# Changes to a minibinder against a Spirosoma nuclear transport factor 2 family protein

The target was a nuclear transport factor 2 family protein from Spirosoma.

Target sequence: MANPKQIIEVVYSVFADNNLSRILPLLDEEIVLYSSDYGPTGSEYHGRSGFLTLMSRLYTICENLSVQSLIYFTPDDDQHQDLIMTTGFFEGKLMVDNELAIMPFVHAWKVKAERVVELRAFYWDSAKLLNRIQQGNNGSNLPPNGQHSSSNGVQ

Starting binder: IGVELKVNREEALQAAEDFNQRMREIWDRAVAESGGNPDLLEVSRLYGEALGDFIARLHEIMAAAQ

Modelled complex:
């Protein structure tokens, strides 16, 4: 039986091997994924299909994504491992300018019955990244992240 | 596989709630002060301060559990 940290480790492995068939069963069917944005239209993704939409958006923005310097903050109560915080940073190549992008993060994970039921992602320093995307989008069709975007991703 | 640090559950949950509330307050103030068109670079800077304080708080909680 995998403990919550082990489940989260498998989910992070998606960036190394793109094995979504291994990841999706570890997500609760009613999972909610929150991503902080700099606007009132912060992103909220539901279910396994919501996870796929989130991953698709990440790979539209950036390629060769990897997770670096991962730290797990786990509860000291072995009976209540239902909330785990992680810190680290994403590293990848931004599609609009082919240059390195580094995005530090905090992730808050809730795991129940060996499945992830909630992921809340916090990013800082995103305004500079958004400006790079918007500057590069002067002549491209990539949508701005978090600004005037529909939650359905309709373009 | 990442590094694992143990924290008191109740204190970590409170720190996370305080952090979420601080981020909401930063956003709400920025919207109010700008008439609905907040300065995203300034919001990003303030979010970074809040996040740094939160991470430091998690490390304090971990150290106190030693």
């Amino acid at each position: 039986m995998a403990n919550p940290k082990q489940i989260i480790e498998v989910v992070y492995s998606v960036f190394a091997d793109n094995n979504l068939s291994r990841i999706l069963p570890l997500l609760d069917e009613e999972i909610v994924l929150y991503s902080s944005d700099y606007g009132p239209t912060g992103s909220e993704y539901h279910g396994r299909s919501g996870f796929l939409t989130l991953m698709s958006r990440l790979y539209t923005i950036c390629e060769n994504l990897s997770v670096q310097s991962l730290i797990y903050f786990t509860p000291d109560d072995d009976q209540h491992q239902d909330l785990i915080m992680t810190t680290g940073f994403f590293e990848g190549k931004l599609m609009v300018d082919n240059e390195l992008a580094i995005m530090p993060f905090v992730h808050a994970w809730k795991v129940k019955a060996e499945r992830v039921v909630e992921l809340r992602a916090f990013y800082w320093d995103s305004a500079k990244l958004l400006n790079r995307i918007q500057q590069g989008n002067n002549g491209s069709n990539l949508p701005p992240n978090g600004q005037h975007s529909s939650s359905n991703g309709v373009q | 596989i990442g590094v694992e640090l143990k924290v008191n559950r109740e204190e970590a949950l409170q720190a996370a709630e305080d952090f979420n509330q601080r981020m909401r307050e930063i956003w709400d103030r920025a919207v109010a002060e700008s008439g609905g068109n907040p300065d995203l670079l300034e919001v990003s800077r303030l979010y970074g301060e809040a996040l740094g304080d939160f991470i430091a708080r998690l490390h304090e909680i971990m150290a106190a559990a030693q």

All structures and binding effects here were predicted from computed interfaces, and none was measured.

## Mutant 1

The first change was L to I at position 40, in the binder's second helix. The starting design, the current lead, had no reliable placement on the target, so its contacts were unknown. Predicted binding was about the same, and the change was not kept, although I40 lay against target Y38.

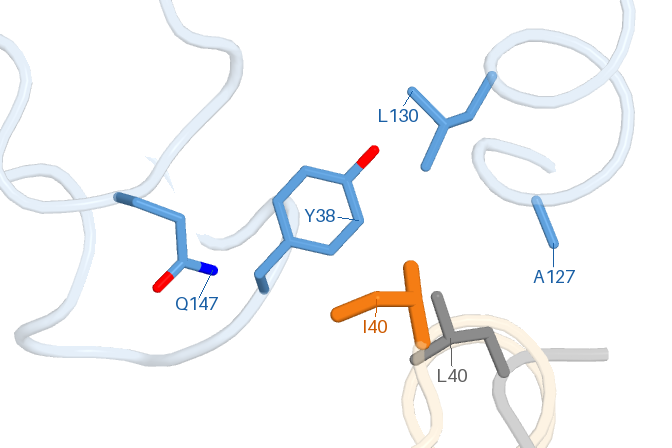
L to I at position 40, with the old side chain gray, the new one orange, and target Y38, A127, L130 and Q147 blue. Throughout, dashed lines are the polar contacts of just the one model drawn; some don't hold up in repeat predictions, and the text doesn't count them.

## Mutant 2

Two second-helix residues without known partners changed together: L to E at position 40 and Y to P at position 47. The pair was predicted to be harmful, and placement stayed uncertain. Proline may have disrupted the helix, but neither change was tested alone.

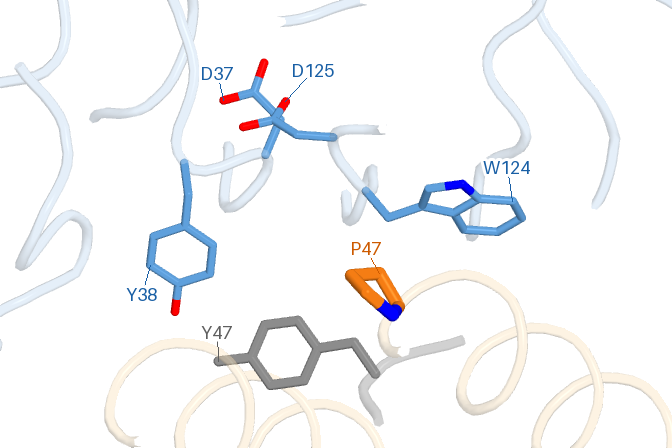
Y to P at position 47, near target D37, Y38, W124 and D125.

## Mutant 3

In the binder's strand, E to R at position 4 reversed a charge whose contacts were undefined. The mutant was predicted to bind more weakly. It offered no dependable structure to explain why.

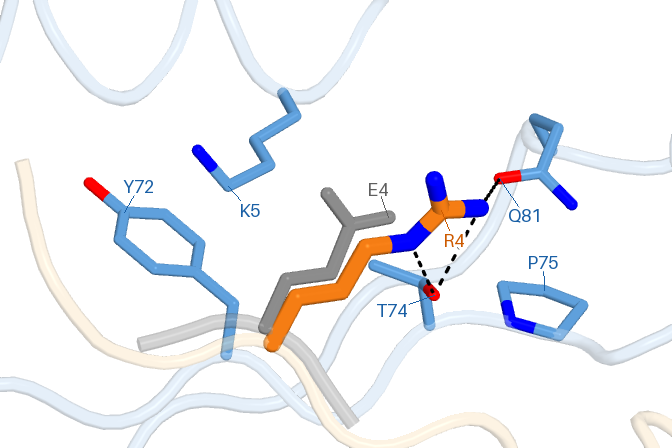
E to R at position 4, near target K5, Y72 and T74.

## Mutant 4

Farther along the strand, V to F at position 7 enlarged another residue with no assigned partner. Predicted binding weakened. The docking remained unsettled, so crowding by the ring was only a possibility.

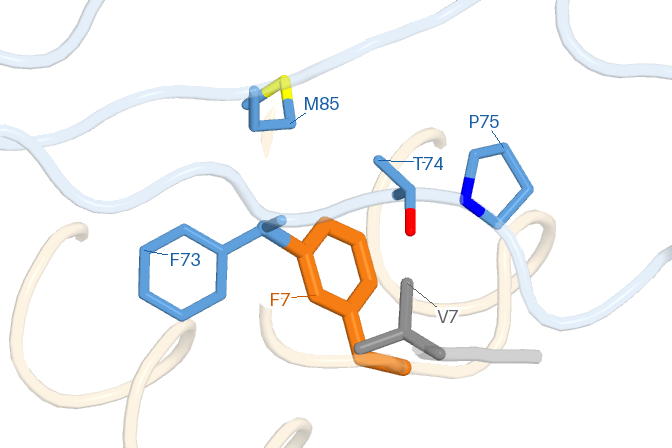
V to F at position 7, near target F73, T74, P75 and M85.

## Mutant 5

V to N at position 7 replaced the same valine with a small polar residue. This was predicted to be harmful. No trustworthy contacts emerged, though valine's preference for strand geometry may have mattered.

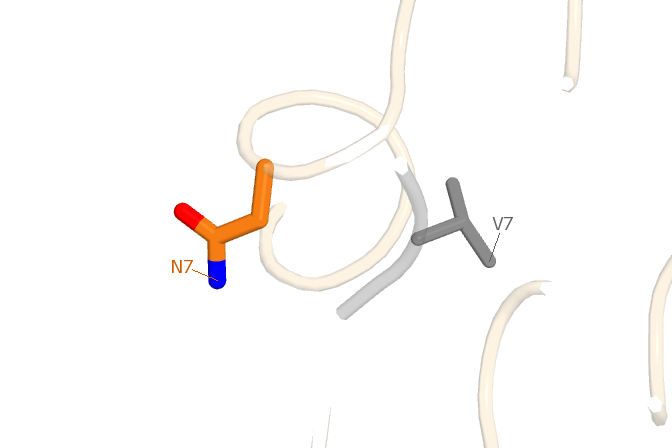
V to N at position 7, with the old binder superimposed on the new pose and no target residue close enough to draw.

## Mutant 6

V to E at position 3 put a charge on the strand, again where contacts were unknown. The change was predicted to be harmless, but it left the placement unresolved and was not carried forward.

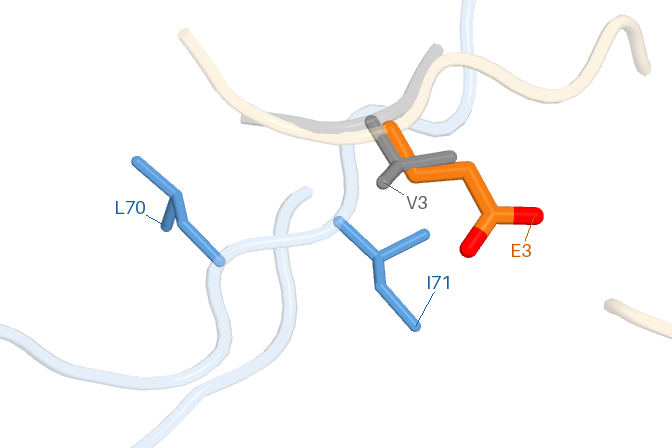
V to E at position 3, near target L70 and I71.

## Mutant 7

V to H at position 7 exchanged that strand valine for a polar ring. Weaker binding was predicted, still without a clear docking. With three different replacements all worse, the site probably preferred a compact, branched hydrophobe.

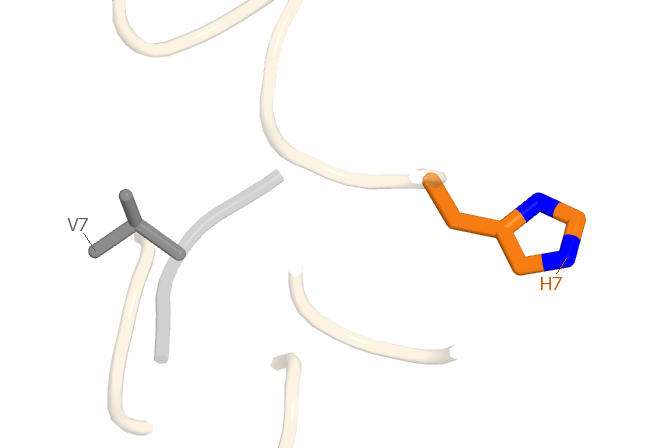
V to H at position 7, with the old binder overlaid on the new pose and no target residue within drawing range.

## Mutant 8

In the second helix, H to I at position 59 replaced a histidine with no established contacts. It made little difference to predicted binding. I59 only grazed target F73, perhaps too lightly to matter, and the starting design remained the current lead.

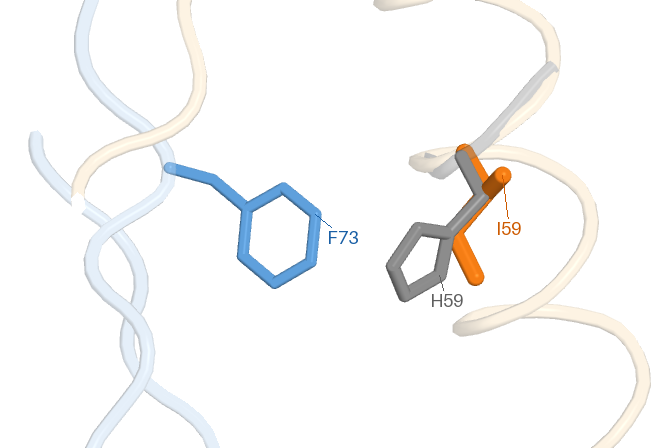
H to I at position 59, beside target F73.

## Mutant 9

In the first helix, M to R at position 23 replaced a methionine whose partners were likewise unknown. This mutant was predicted to bind more tightly and became the current lead. The binder now had a defined placement, with R23 forming a salt bridge to target D37 and resting on target F122. Arginine probably suited the site because it could pair with the acid while keeping a long aliphatic stem for the ring.

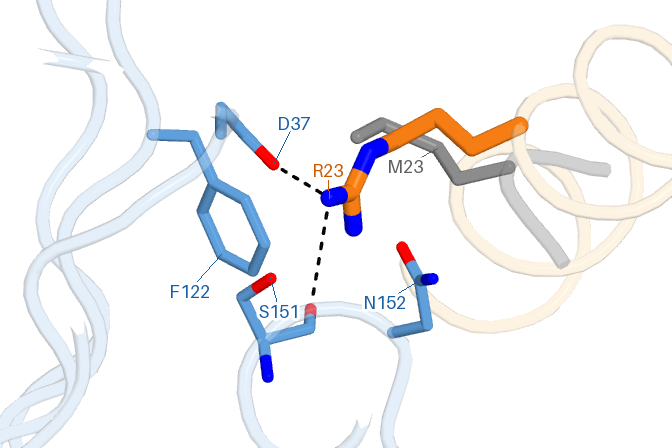
M to R at position 23, near target D37, F122, S151 and N152.

## Mutant 10

Next came L to I at position 5. The leucine sat against target I71 and F73, with its backbone hydrogen-bonded to that of target Y72 and T74. The change was predicted to be harmful. I5 kept all those contacts, although binder A16 lost touch with target M85. Branching nearer the backbone may have shifted the fit, but the local contacts gave no explanation.

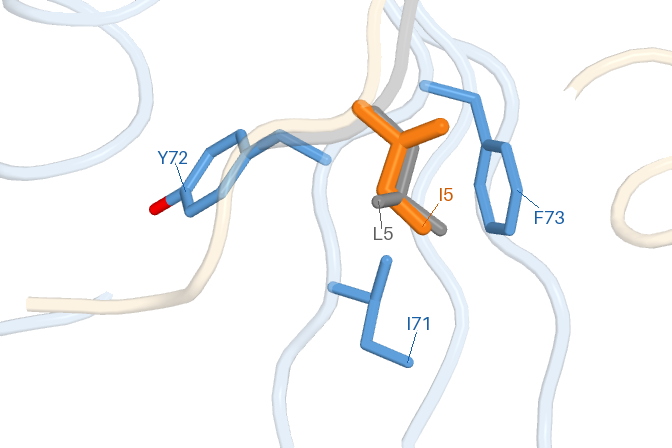
L to I at position 5, beside target I71, Y72 and F73.

## Mutant 11

R to Q at position 9 removed a first-helix arginine that lay against target P75 and H80 and formed a salt bridge with target D82. The mutant was predicted to bind far more weakly and could no longer be placed reliably. Glutamine is both shorter and uncharged, so lost packing, lost charge or both could have been responsible.

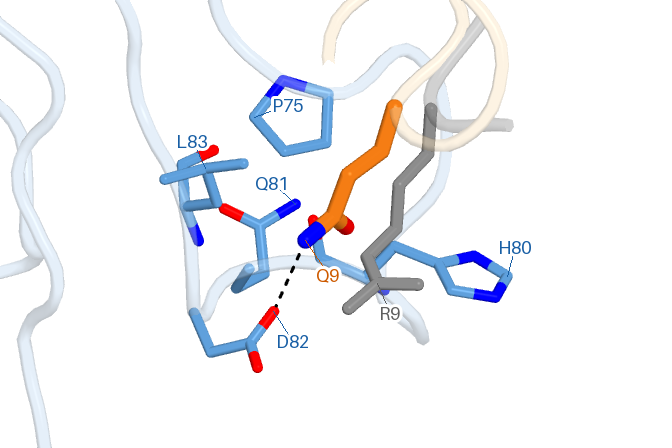
R to Q at position 9, near target P75, H80, D82 and L83.

## Mutant 12

N to S at position 8 shortened a loop residue that just brushed target D76. Predicted binding was weaker. Serine made the same marginal contact, while binder A16 again parted from target M85, so the effect may have been indirect.

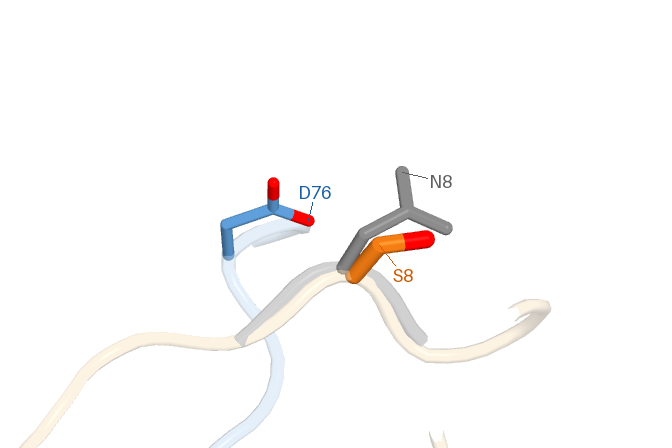
N to S at position 8, beside target D76.

## Mutant 13

A to L at position 16 enlarged the first-helix alanine that touched target M85. The change was predicted to be helpful and joined R23 in the current lead. L16 reached both M85 and F122 on the target, probably filling hydrophobic space that a methyl group left open. Meanwhile, binder K6 traded a salt bridge with target D78 for a hydrogen bond to target T74.

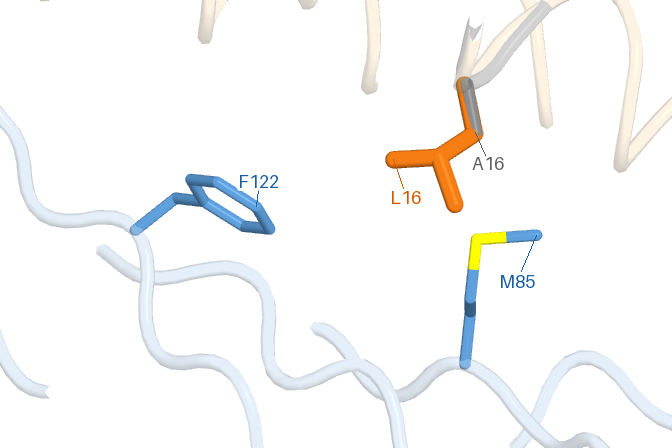
A to L at position 16, beside target M85 and F122.

## Mutant 14

R to Y at position 9 replaced an arginine that, in the current lead, touched target P75 and H80 without the salt bridge. Predicted binding held about level, and arginine was retained. Y9 kept both contacts and added target L83. Set beside the glutamine result, this suggested that a large packing surface mattered more here than charge.

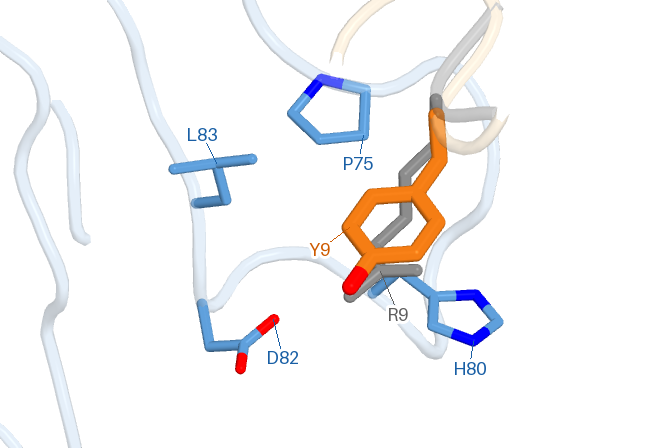
R to Y at position 9, near target P75, H80, D82 and L83.

## Mutant 15

This mutant combined I to N at position 1, at the binder's N terminus, with M to A at position 62, in the second helix. Neither old residue touched the target consistently. It was predicted to bind far more tightly and became the current lead. N1 skimmed target E9, and A62 settled against target F73. The smaller alanine may have let the helix approach, and asparagine may have suited an exposed end, but their contributions could not be separated.

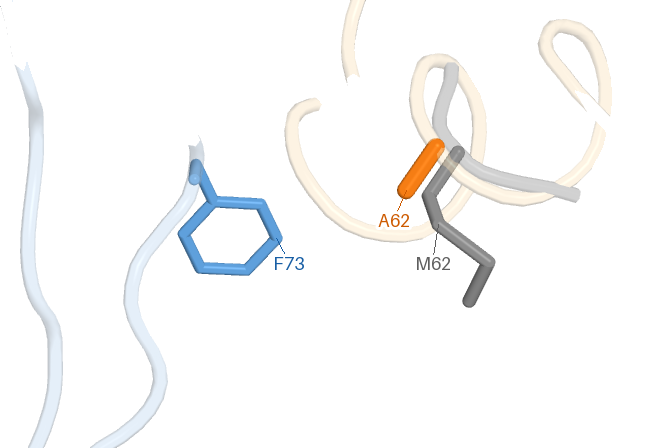
M to A at position 62, beside target F73.

## Mutant 16

G to V at position 52 added a side chain where the second helix lightly met target W124. It was predicted to be harmless, with no gain to carry forward. Valine's contact with the ring was just as faint, so it probably buried little extra surface.

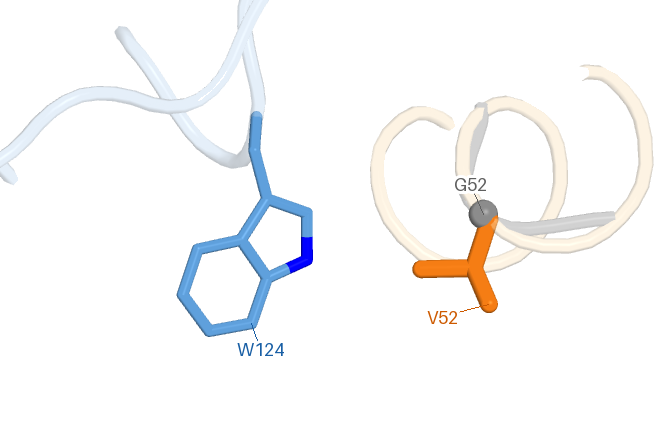
G to V at position 52, near target W124.

## Mutant 17

L to R at position 5 came with I to V at position 55. On the target, the strand leucine had covered I71 and F73, and the second-helix isoleucine T87 and V106. Predicted binding was essentially unchanged, and the current lead stood.

R5 kept the backbone pairing and target F73 but lost I71, while V55 kept target T87 and exchanged V106 for W124. Binder R24, L41 and G48 gained contacts with target V154, K128 and W124, respectively, and binder S44 lost its hydrogen bond to target D125. Gains and losses may have cancelled.

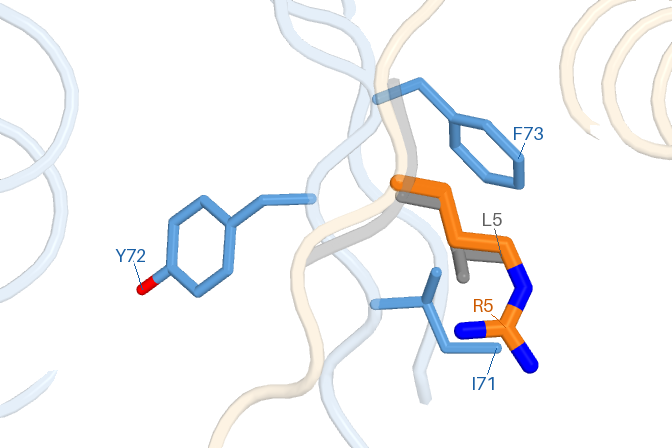
L to R at position 5, beside target I71, Y72 and F73.

## Mutant 18

G to F at position 48 put a ring on the second helix, where glycine had only fringed target W124 and D125. The mutant was predicted to bind more weakly. F48 pressed against both, and binder V43 and I55 picked up target Y38 and W124, respectively. However, binder L41 left target A127, and binder S44 lost its hydrogen bonds to target D125 and the S126 backbone. The bulk probably levered the helix away from that target loop.

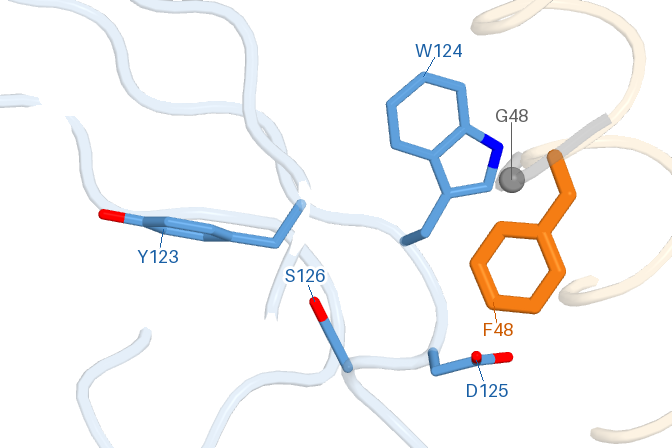
G to F at position 48, near target Y123, W124, D125 and S126.

## Mutant 19

F to L at position 54 trimmed a second-helix residue lying on target M85 and V106. The change was predicted to be harmless but was not adopted. Leucine reached the same partners, suggesting that this patch did not require an aromatic ring.

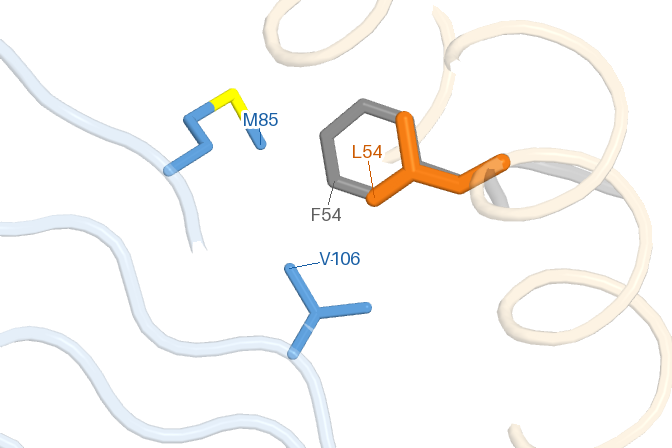
F to L at position 54, beside target M85 and V106.

## The best design and what the predictions favored

Mutant 15 was the best overall, carrying N1, L16, R23 and A62. It was predicted to bind far more tightly than the start, with a confidently modelled interface.

Final binder: NGVELKVNREEALQALEDFNQRRREIWDRAVAESGGNPDLLEVSRLYGEALGDFIARLHEIAAAAQ

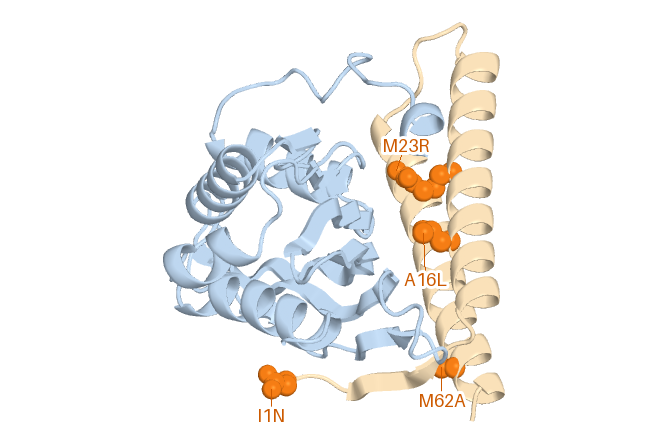
The final complex, with the target pale blue, the binder pale orange and side chains that differ from the start as orange spheres.

The predictions favored a binder strand that paired through V3, L5 and V7 with the target backbone at L70, Y72, T74 and D76. Valine was the best residue tried at position 7, glutamate beat arginine at position 4 beside target K5, and leucine beat isoleucine at position 5.

On the first helix, they favored arginine or tyrosine at position 9 against target P75 and H80, leucine at 16 across target M85 and F122, and arginine at 23 to pair with target D37.

On the second helix, hydrophobic L51, F54, I55 and L58 covered the target sheet around F73, M85, T87, V106 and F122, with leucine also acceptable at 54. Alanine at 62 was favored together with asparagine at 1. The predictions argued against glutamine at 9, serine at 8, the combination of E40 and P47, and a bulky ring at 48, where extra packing came at the expense of binder S44's hydrogen bonds to the target loop.